# Mutating a nanobody against a DUF2442 domain-containing protein

The target was a DUF2442 domain-containing protein from Bacteroidota.

Target sequence: MPLTSTRKQEKKVKVTFANGLLFVEKADGKQQAFPLEWFPKLMNATDEEREDWEQTDKGIRFNKLDLKVDL

Starting nanobody, numbered sequentially along the chain: QVQLVESGGALVQPGGSLRLSCAASGFTVSSQFMRWYRQAPGKEREWVAAIDKDGGRTTYEDSVKGRFTISRDDARNTVYLQMNSLKPEDTAVYYCAAITLDDDDDENTVSIRFHWGQGTQVTVSS

This is the structural model for those sequences.
């Protein structure tokens, strides 16, 4: 049986929330901070909604909120 | 063309004060999200202070709150950072940034663009 070699897809972006800010960290370690109030959907979101994100080719999508942030 | 030019960085003693200036051209500072960032040697560039468009609401990173004040002079198209009670840990290159939120046809998308200046060095040392 052939072994399937699968390279682990590593997220190139990290998203965190702290102190009323949205932090986005790229794979090169560069971090950007944005006031959460710039994103009304995120400001009013639950922790679950904020945590349900994925990387896109242009940035981040928050799936439950139907919100894309292009960087 | 958007252009930002920072000035006012200097060597100061701990407890001293400085005012940084960010002269803008190619846009009106009151119409954009304007922020100050700083980058200490060997560290990532970090947010320091922000002034919102139009109404001018200000926000600050916790370590500078009460010591730093961001302000705007629309007649001179310039953003300022007044820095008081300076500490050695404030030593960094300070960058002005203009941040635009582009309107897209898709109302579910927020596009963010940064426009940076060249930076001005602040050194706090006895």
């Amino acid at each position: 049986m052939p072994l399937t070699s699968t390279r682990k897809q590593e997220k190139k972006v990290k998203v965190t929330f702290a102190n009323g800010l949205l932090f986005v960290e790229k794979a090169d370690g560069k971090q950007q901070a944005f006031p959460l109030e710039w994103f009304p959907k995120l400001m009013n979101a639950t922790d679950e909604e904020r945590e349900d994100w994925e990387q896109t080719d242009k940035g981040i999508r928050f799936n439950k909120l139907d919100l894309k942030v292009d960087l | 063309q958007v252009q930002l030019v920072e000035s006012g960085g200097a060597l100061v003693q701990p407890g001293g004060s400085l005012r940084l200036s960010c002269a803008a051209s190619g846009f009106t500072v009151s119409s954009q999200f304007m922020r100050w960032y700083r980058q200490a040697p060997g560290k990532e560039r970090e947010w320091v202070a922000a002034i919102d468009k139009d109404g001018g609401r200000t926000t600050y990173e916790d370590s500078v709150k009460g010591r730093f004040t961001i302000s705007r002079d629309d007649a001179r198209n310039t953003v300022y950072l007044q820095m008081n009670s300076l500490k050695p840990e404030d030593t960094a290159v300070y960058y002005c940034a203009a941040i635009t939120l582009d309107d897209d046809d898709d109302e579910n998308t927020v596009s963010i663009r940064f426009h940076w200046g060249q930076g001005t060095q602040v050194t706090v040392s006895s």

All structures and binding effects described here were predicted by computation, not measured.

## Trial 1: Phe33Tyr and Ser111His

Phe33Tyr in the binder's CDR1 and Ser111His in its CDR3 together left computed binding about level with the starting design, which remained the template. Phe33 had rested against target Trp38, and tyrosine kept that contact while adding a hydrogen bond to it. His111 lay against target Asp70, which serine had only grazed, and a close approach between the like charges of binder Asp104 and target Asp70 disappeared. Contacts that looked favorable thus brought no net gain.

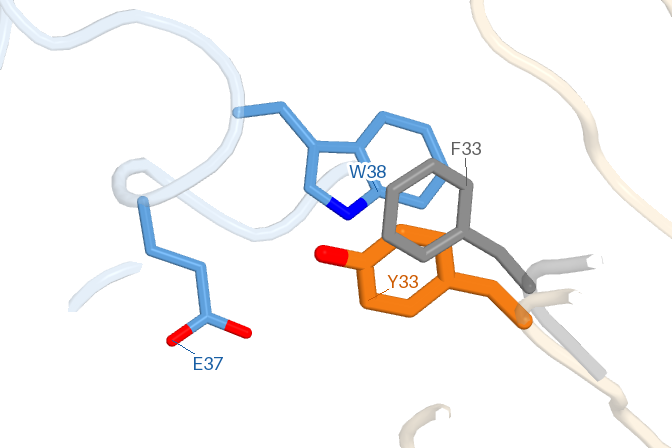
Phe33Tyr is shown with the old side chain in gray, the new one in orange, and target Glu37 and Trp38 in blue. Each close-up shows one of several predicted models, with close polar atoms joined by dashes; a bond that most other predictions lack is treated as absent in the text.

## Trial 2: Thr58Lys

The CDR2 mutation Thr58Lys matched the template in silico and was not kept. Neither threonine nor lysine made steady contact with the target, so the added positive charge apparently found no partner.

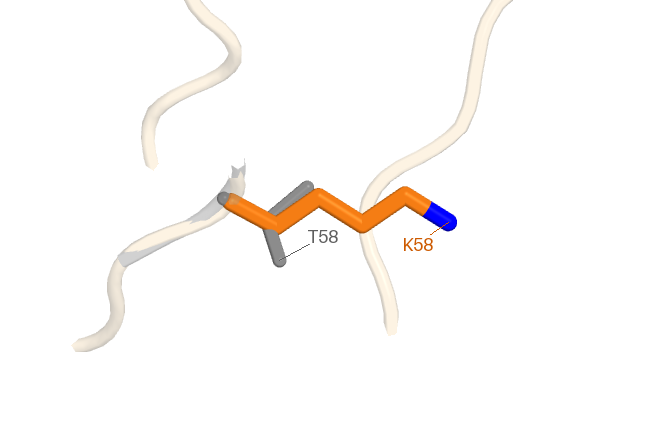
Thr58Lys is shown with the old binder laid onto the new pose and no target residue close enough to draw.

## Trial 3: Arg35Trp and Thr109Pro

With Arg35Trp in CDR1 and Thr109Pro in CDR3, computed binding went down, and both were dropped. Arg35 had hydrogen-bonded to the backbone of target Ala33, while Thr109 had touched target Lys68 and Asp70. The variant could not be placed reliably, so its contacts were unknown. Tryptophan may have been too bulky, or proline may have distorted the stretch of CDR3 that paired with the target's backbone.

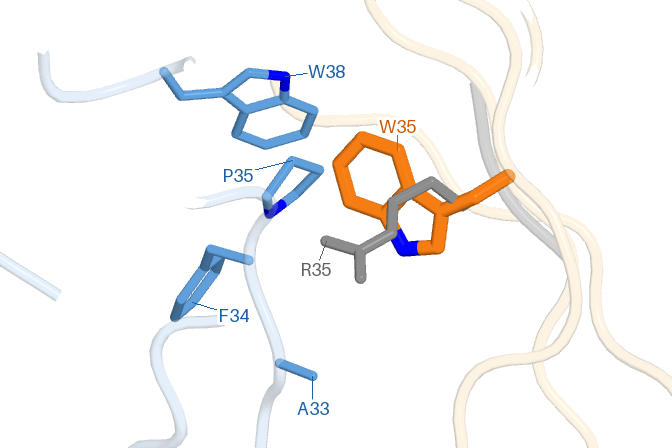
Arg35Trp is shown near target Ala33, Phe34, Pro35 and Trp38, with the variant laid onto the earlier design's pose.

## Trial 4: Ser111Thr

Ser111Thr made no appreciable difference to computed binding, and the template stood. Threonine, with its extra methyl group, met target Asp70 more fully than serine had, and binder Asp104 no longer sat close to that acidic residue. As in trial 1, these changes brought no advantage.

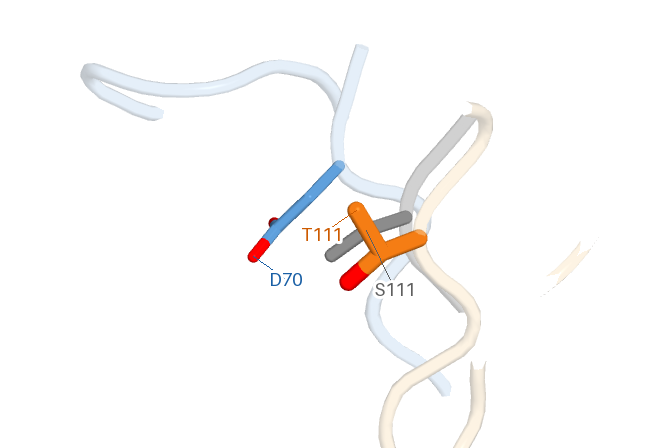
Ser111Thr is shown beside target Asp70.

## Trial 5: Thr109Gln

The Thr109Gln variant performed about as well as the template in silico and was not adopted. Threonine had leaned on target Lys68 and Asp70, but the new pose was too uncertain to tell whether the longer glutamine did likewise. The contacts therefore could not explain the tie.

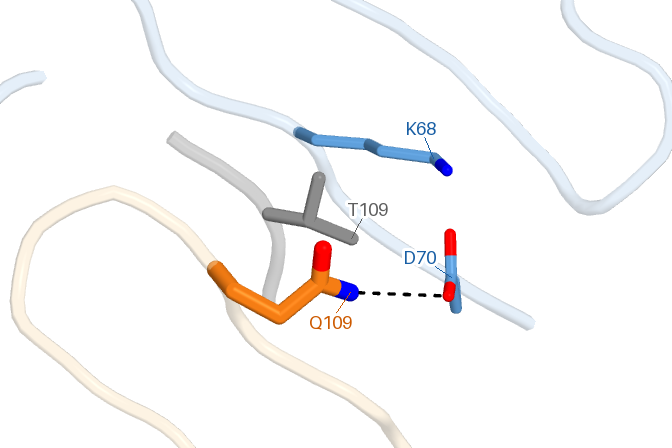
Thr109Gln is shown with target Lys68 and Asp70.

## Trial 6: Glu107Gly

After Glu107Gly in CDR3, computed binding held steady, leaving the template in place. Glutamate had lacked a stable partner, and glycine only brushed target Lys41 and Leu67. Binder Asp104 was no longer near the like charge of target Asp70, but binder Asn108 lost its hydrogen bond and packing with target Asp66. These effects may have offset each other.

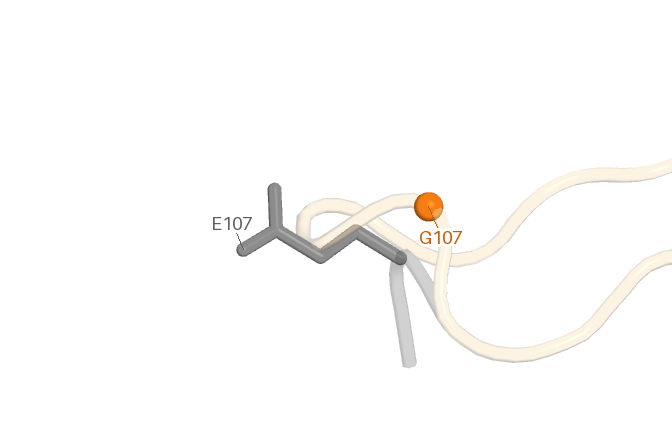
Glu107Gly is shown with no target residue near enough to draw.

## Trial 7: Arg57Asn

Arg57Asn in CDR2 left computed binding essentially unchanged and was set aside. Arginine had formed a salt bridge with target Glu37, whereas the shorter, neutral asparagine made no lasting contact. The close approach of binder Asp104 to target Asp70 also vanished. Either the salt bridge contributed little or reduced repulsion made up for its loss.

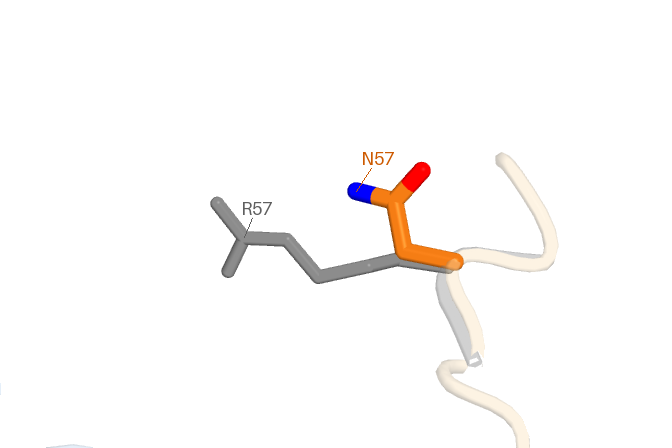
Arg57Asn is shown with the old binder laid onto the new pose and no target residue within drawing range.

## Trial 8: Ile112Tyr

The CDR3 mutation Ile112Tyr underperformed the template in silico and was discarded. Isoleucine had nestled among target Phe34, Phe39, Val69 and Leu71, with its backbone hydrogen-bonded to that of target Asp70. No dependable pose emerged for the variant. A large ring with a polar hydroxyl plausibly fitted this hydrophobic pocket poorly.

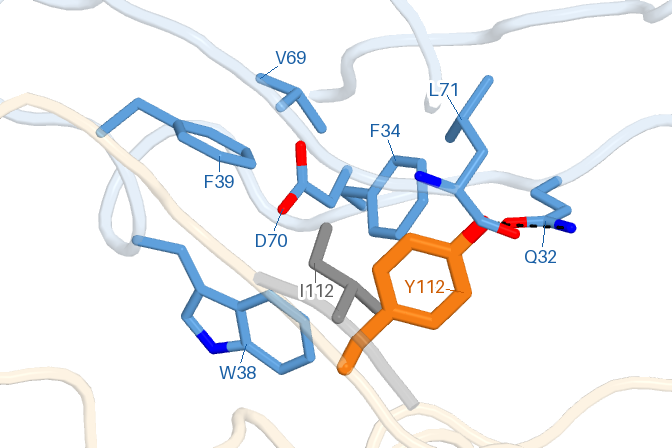
Ile112Tyr is shown among target residues including Phe34, Phe39, Val69 and Leu71.

## Trial 9: Ile99Ala

The CDR3 mutation Ile99Ala outperformed the template in silico and was carried forward. Alanine still touched target Trp38, as isoleucine had. Around it, binder Phe33 gained contact with target Phe34, binder Ile112 reached target Trp38, and binder Asp104 was no longer close to target Asp70. The smaller side chain probably let its neighbors settle against the target's aromatic rings. Relief of charge repulsion was a weaker explanation, since it had also accompanied several ties.

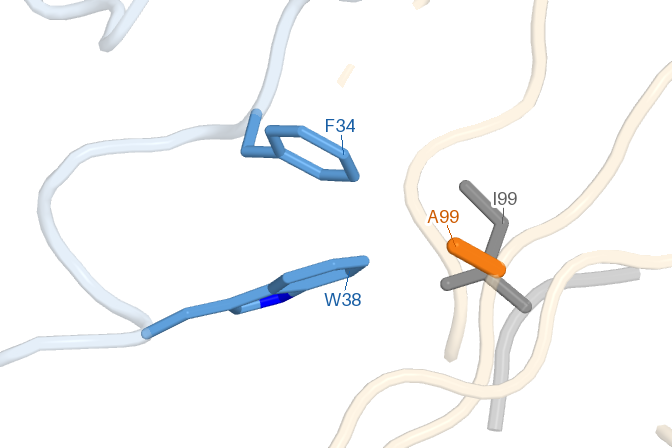
Ile99Ala is shown with target Phe34 and Trp38.

## Trial 10: Ser111Thr

On the Ala99 template, Ser111Thr again left computed binding about the same and was not retained. Threonine once more made fuller contact with target Asp70 than serine did. Binder Arg57 also came against target Asn19 and hydrogen-bonded to its backbone, without evident benefit.

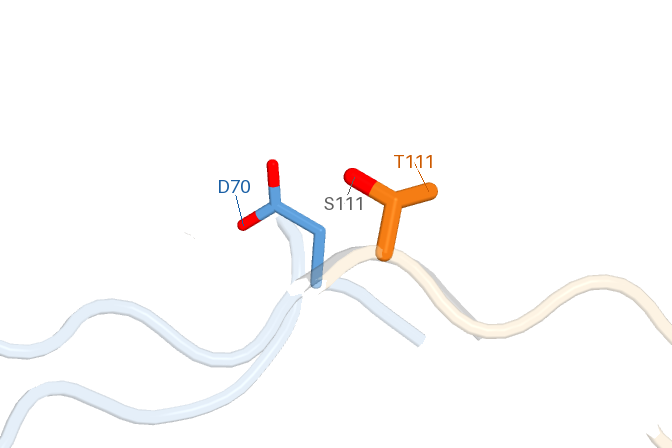
Ser111Thr is shown next to target Asp70.

## Trial 11: Val110Leu

Val110Leu in CDR3 sent computed binding down, so valine stayed. Val110 had pressed against target Phe39 while its backbone paired with those of target Lys68 and Asp70, as neighboring strands do in a β-sheet. The variant's placement was unreliable. Valine's short, β-branched side chain generally favors strands, and leucine may have suited both the conformation and the space less well.

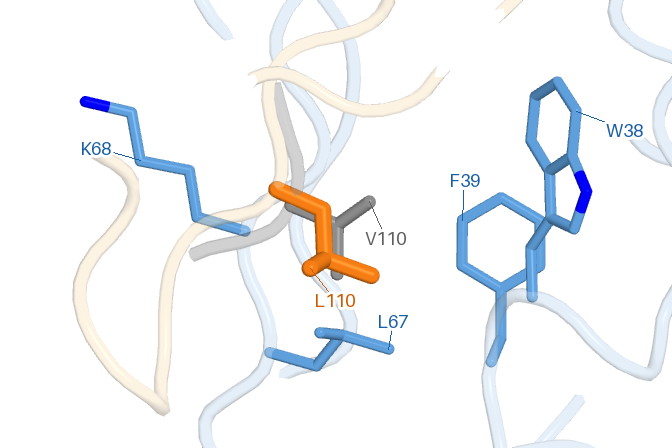
Val110Leu is shown with target Trp38, Phe39, Leu67 and Lys68.

## Trial 12: Ile112Leu

With Ile112Leu, computed binding went down sharply, and the template was retained. Isoleucine had contacted target Phe34, Trp38, Phe39 and Leu71 and paired with the backbone of target Asp70. The leucine variant gave no trustworthy pose to compare. Because the two residues share size and hydrophobicity, the position of the branch presumably mattered in this template.

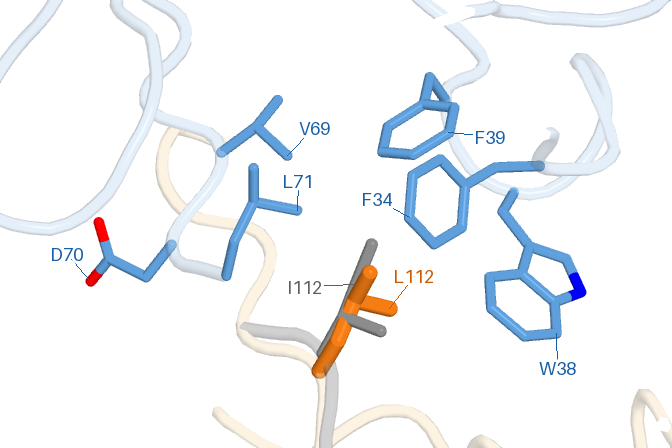
Ile112Leu is shown among target residues including Phe34, Trp38, Phe39 and Leu71.

## Trial 13: Ile112Met

The Ile112Met variant underperformed in silico and was not kept. Methionine reached the same target residues, Phe34, Trp38, Phe39 and Leu71, but the backbone hydrogen bond to target Asp70 was gone. Binder Phe114 also lost contact with target Gln32 and Phe34. New contacts from binder Trp47, Arg57 and Thr59 to target Gln32, Asn19 and Leu21, respectively, apparently did not compensate for a loosened CDR3.

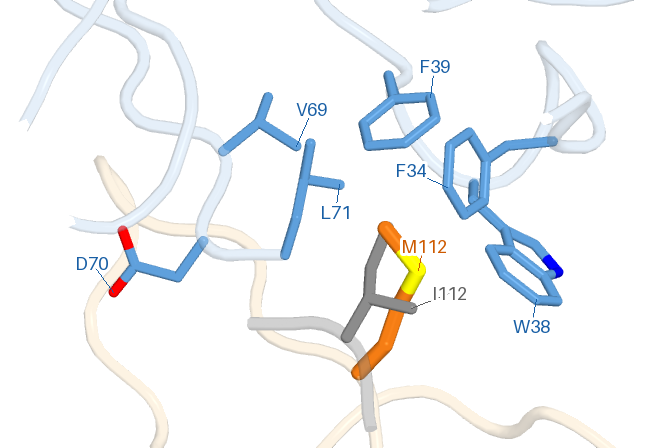
Ile112Met is shown with target Phe34, Trp38, Phe39, Val69, Asp70 and Leu71.

## Trial 14: Phe33Ile and Ser111Asn

When Phe33Ile was combined with Ser111Asn, computed binding went down, and neither was adopted. The ring of Phe33 had spanned target Leu21, Phe34, Pro35 and Trp38, of which isoleucine reached only Pro35. Asn111, like serine, merely skimmed target Asp70, and binder Glu44 gained contact with target Gly29. Lost aromatic packing seemed the likelier cause, though neither mutation was tested alone.

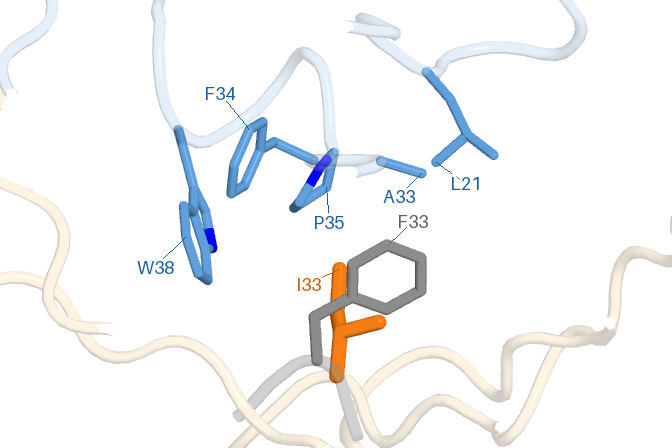
Phe33Ile is shown with target Leu21, Ala33, Phe34, Pro35 and Trp38.

## Trial 15: Ser111Tyr

Ser111Tyr underperformed the template in silico, and serine remained. Serine had made only marginal contact with target Asp70, and the variant could not be positioned with confidence, so the contacts offered no explanation. Tyrosine may have been too large for a site that had tolerated threonine and, alongside Phe33Tyr, histidine.

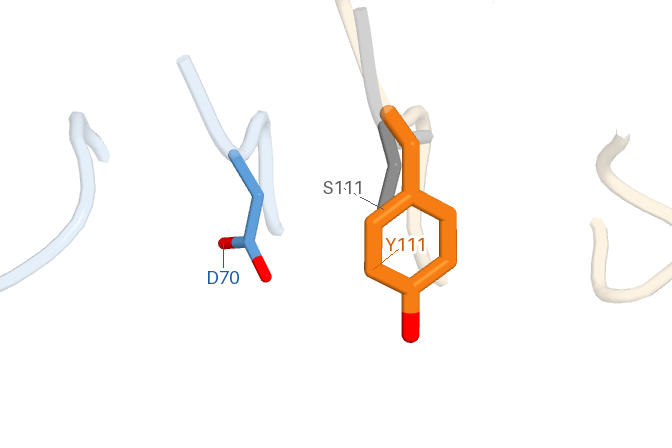
Ser111Tyr is shown beside target Asp70.

## Trial 16: Arg35His and Ile112Leu

When Arg35His was combined with Ile112Leu, computed binding went up sharply, and both entered the template. His35 preserved arginine's hydrogen bond to the backbone of target Ala33 and also lay against that residue. Leu112 kept isoleucine's hydrophobic partners and its backbone bond to target Asp70, while adding target Val69. Target Phe34 gained contact with binder Ala99 and lost it with binder Phe33.

Ile112Leu alone had greatly underperformed the same template in trial 12, so His35 made the difference when leucine was present. Perhaps the compact histidine let the binder seat itself in a way that suited leucine. Arg35His was never tried alone, so its independent effect remained unknown.

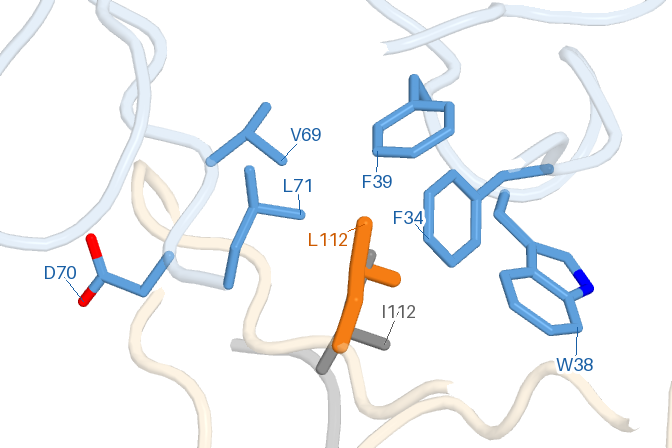
Ile112Leu is shown with target Phe34, Trp38, Phe39, Val69, Asp70 and Leu71.

## Trial 17: Gln32Tyr

Gln32Tyr in the binder's CDR1 outperformed the template in silico and was carried forward. Neither glutamine nor tyrosine touched the target consistently, so the contacts did not explain the gain. An indirect effect on the loop bearing binder Phe33 was one possibility.

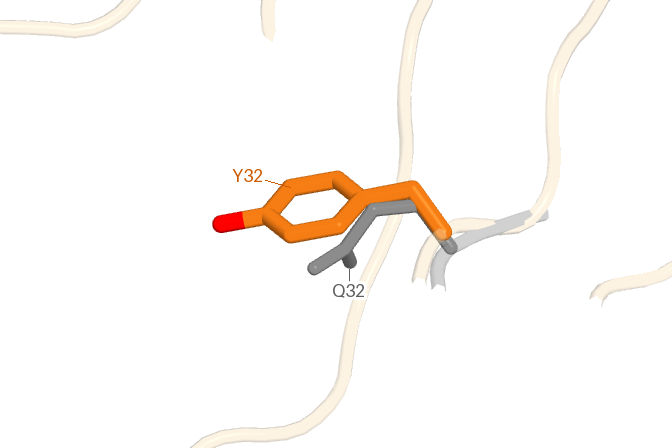
Binder Gln32Tyr is shown with no target residue close enough to draw.

## Trial 18: Leu112His

Leu112His underperformed in silico by a wide margin, and leucine stayed. Histidine touched target Phe34 and Leu71 and hydrogen-bonded to the backbone of target Asp70, but it lost leucine's contacts with target Trp38, Phe39 and Val69, along with the backbone-to-backbone pairing. Other contacts shifted too: binder Trp47 exchanged target Asn19 for Ala33, binder Arg45 left target Lys30, and binder Phe33 regained target Phe34. A polar ring was probably a poor match for the hydrophobic pocket.

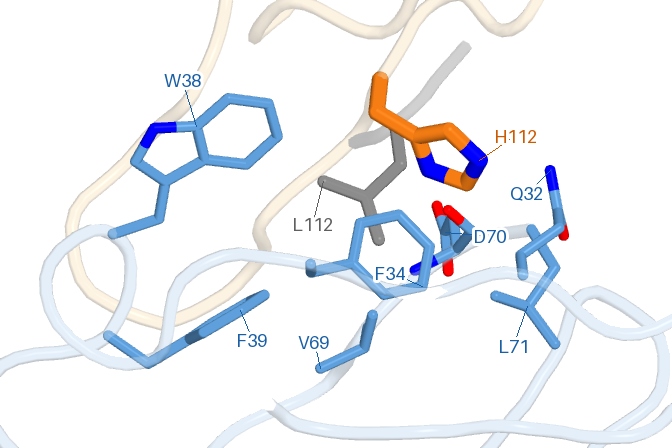
Leu112His is shown among target residues including Phe34, Trp38, Phe39, Asp70 and Leu71.

## The best design and what the predictions favored

The best design came from trial 17 and carried Gln32Tyr, Arg35His, Ile99Ala and Ile112Leu. It far outperformed the starting nanobody in silico, and its interface was predicted with confidence.

Final sequence: QVQLVESGGALVQPGGSLRLSCAASGFTVSSYFMHWYRQAPGKEREWVAAIDKDGGRTTYEDSVKGRFTISRDDARNTVYLQMNSLKPEDTAVYYCAAATLDDDDDENTVSLRFHWGQGTQVTVSS

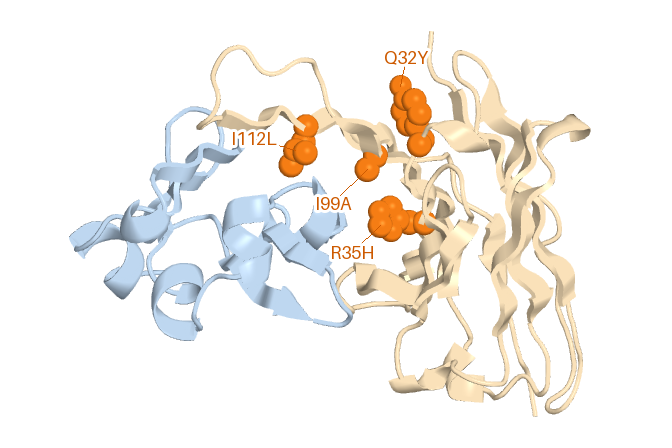
The final complex is shown with the target in pale blue, the binder in pale orange, and the side chains that differ from the start as orange spheres.

The predictions favored a CDR3 whose backbone, at Asn108, Val110 and Leu112, paired with the target strand bearing Lys68 and Asp70. Binder position 110 did better with valine than with leucine. Position 112 called for a branched aliphatic side chain in the pocket formed by target Phe34, Trp38, Phe39, Val69 and Leu71, with leucine favored only alongside binder His35.

Near target Phe34 and Trp38, the preferred binder had a small residue at 99 and, probably, an aromatic ring at 33. Its His35 and framework Tyr37 hydrogen-bonded to the backbone of target Ala33, while its Trp47 and Phe114 supplied further aromatic packing. Binder Tyr32 was favored without any steady contact.

The predictions argued against tyrosine, histidine or methionine at binder position 112, tyrosine at 111, and the combinations of Trp35 with Pro109 and Ile33 with Asn111. The charge changes tried at binder positions 57, 58 and 107 made little difference. Above all, the modelled target favored backbone pairing supported by closely fitted hydrophobic side chains.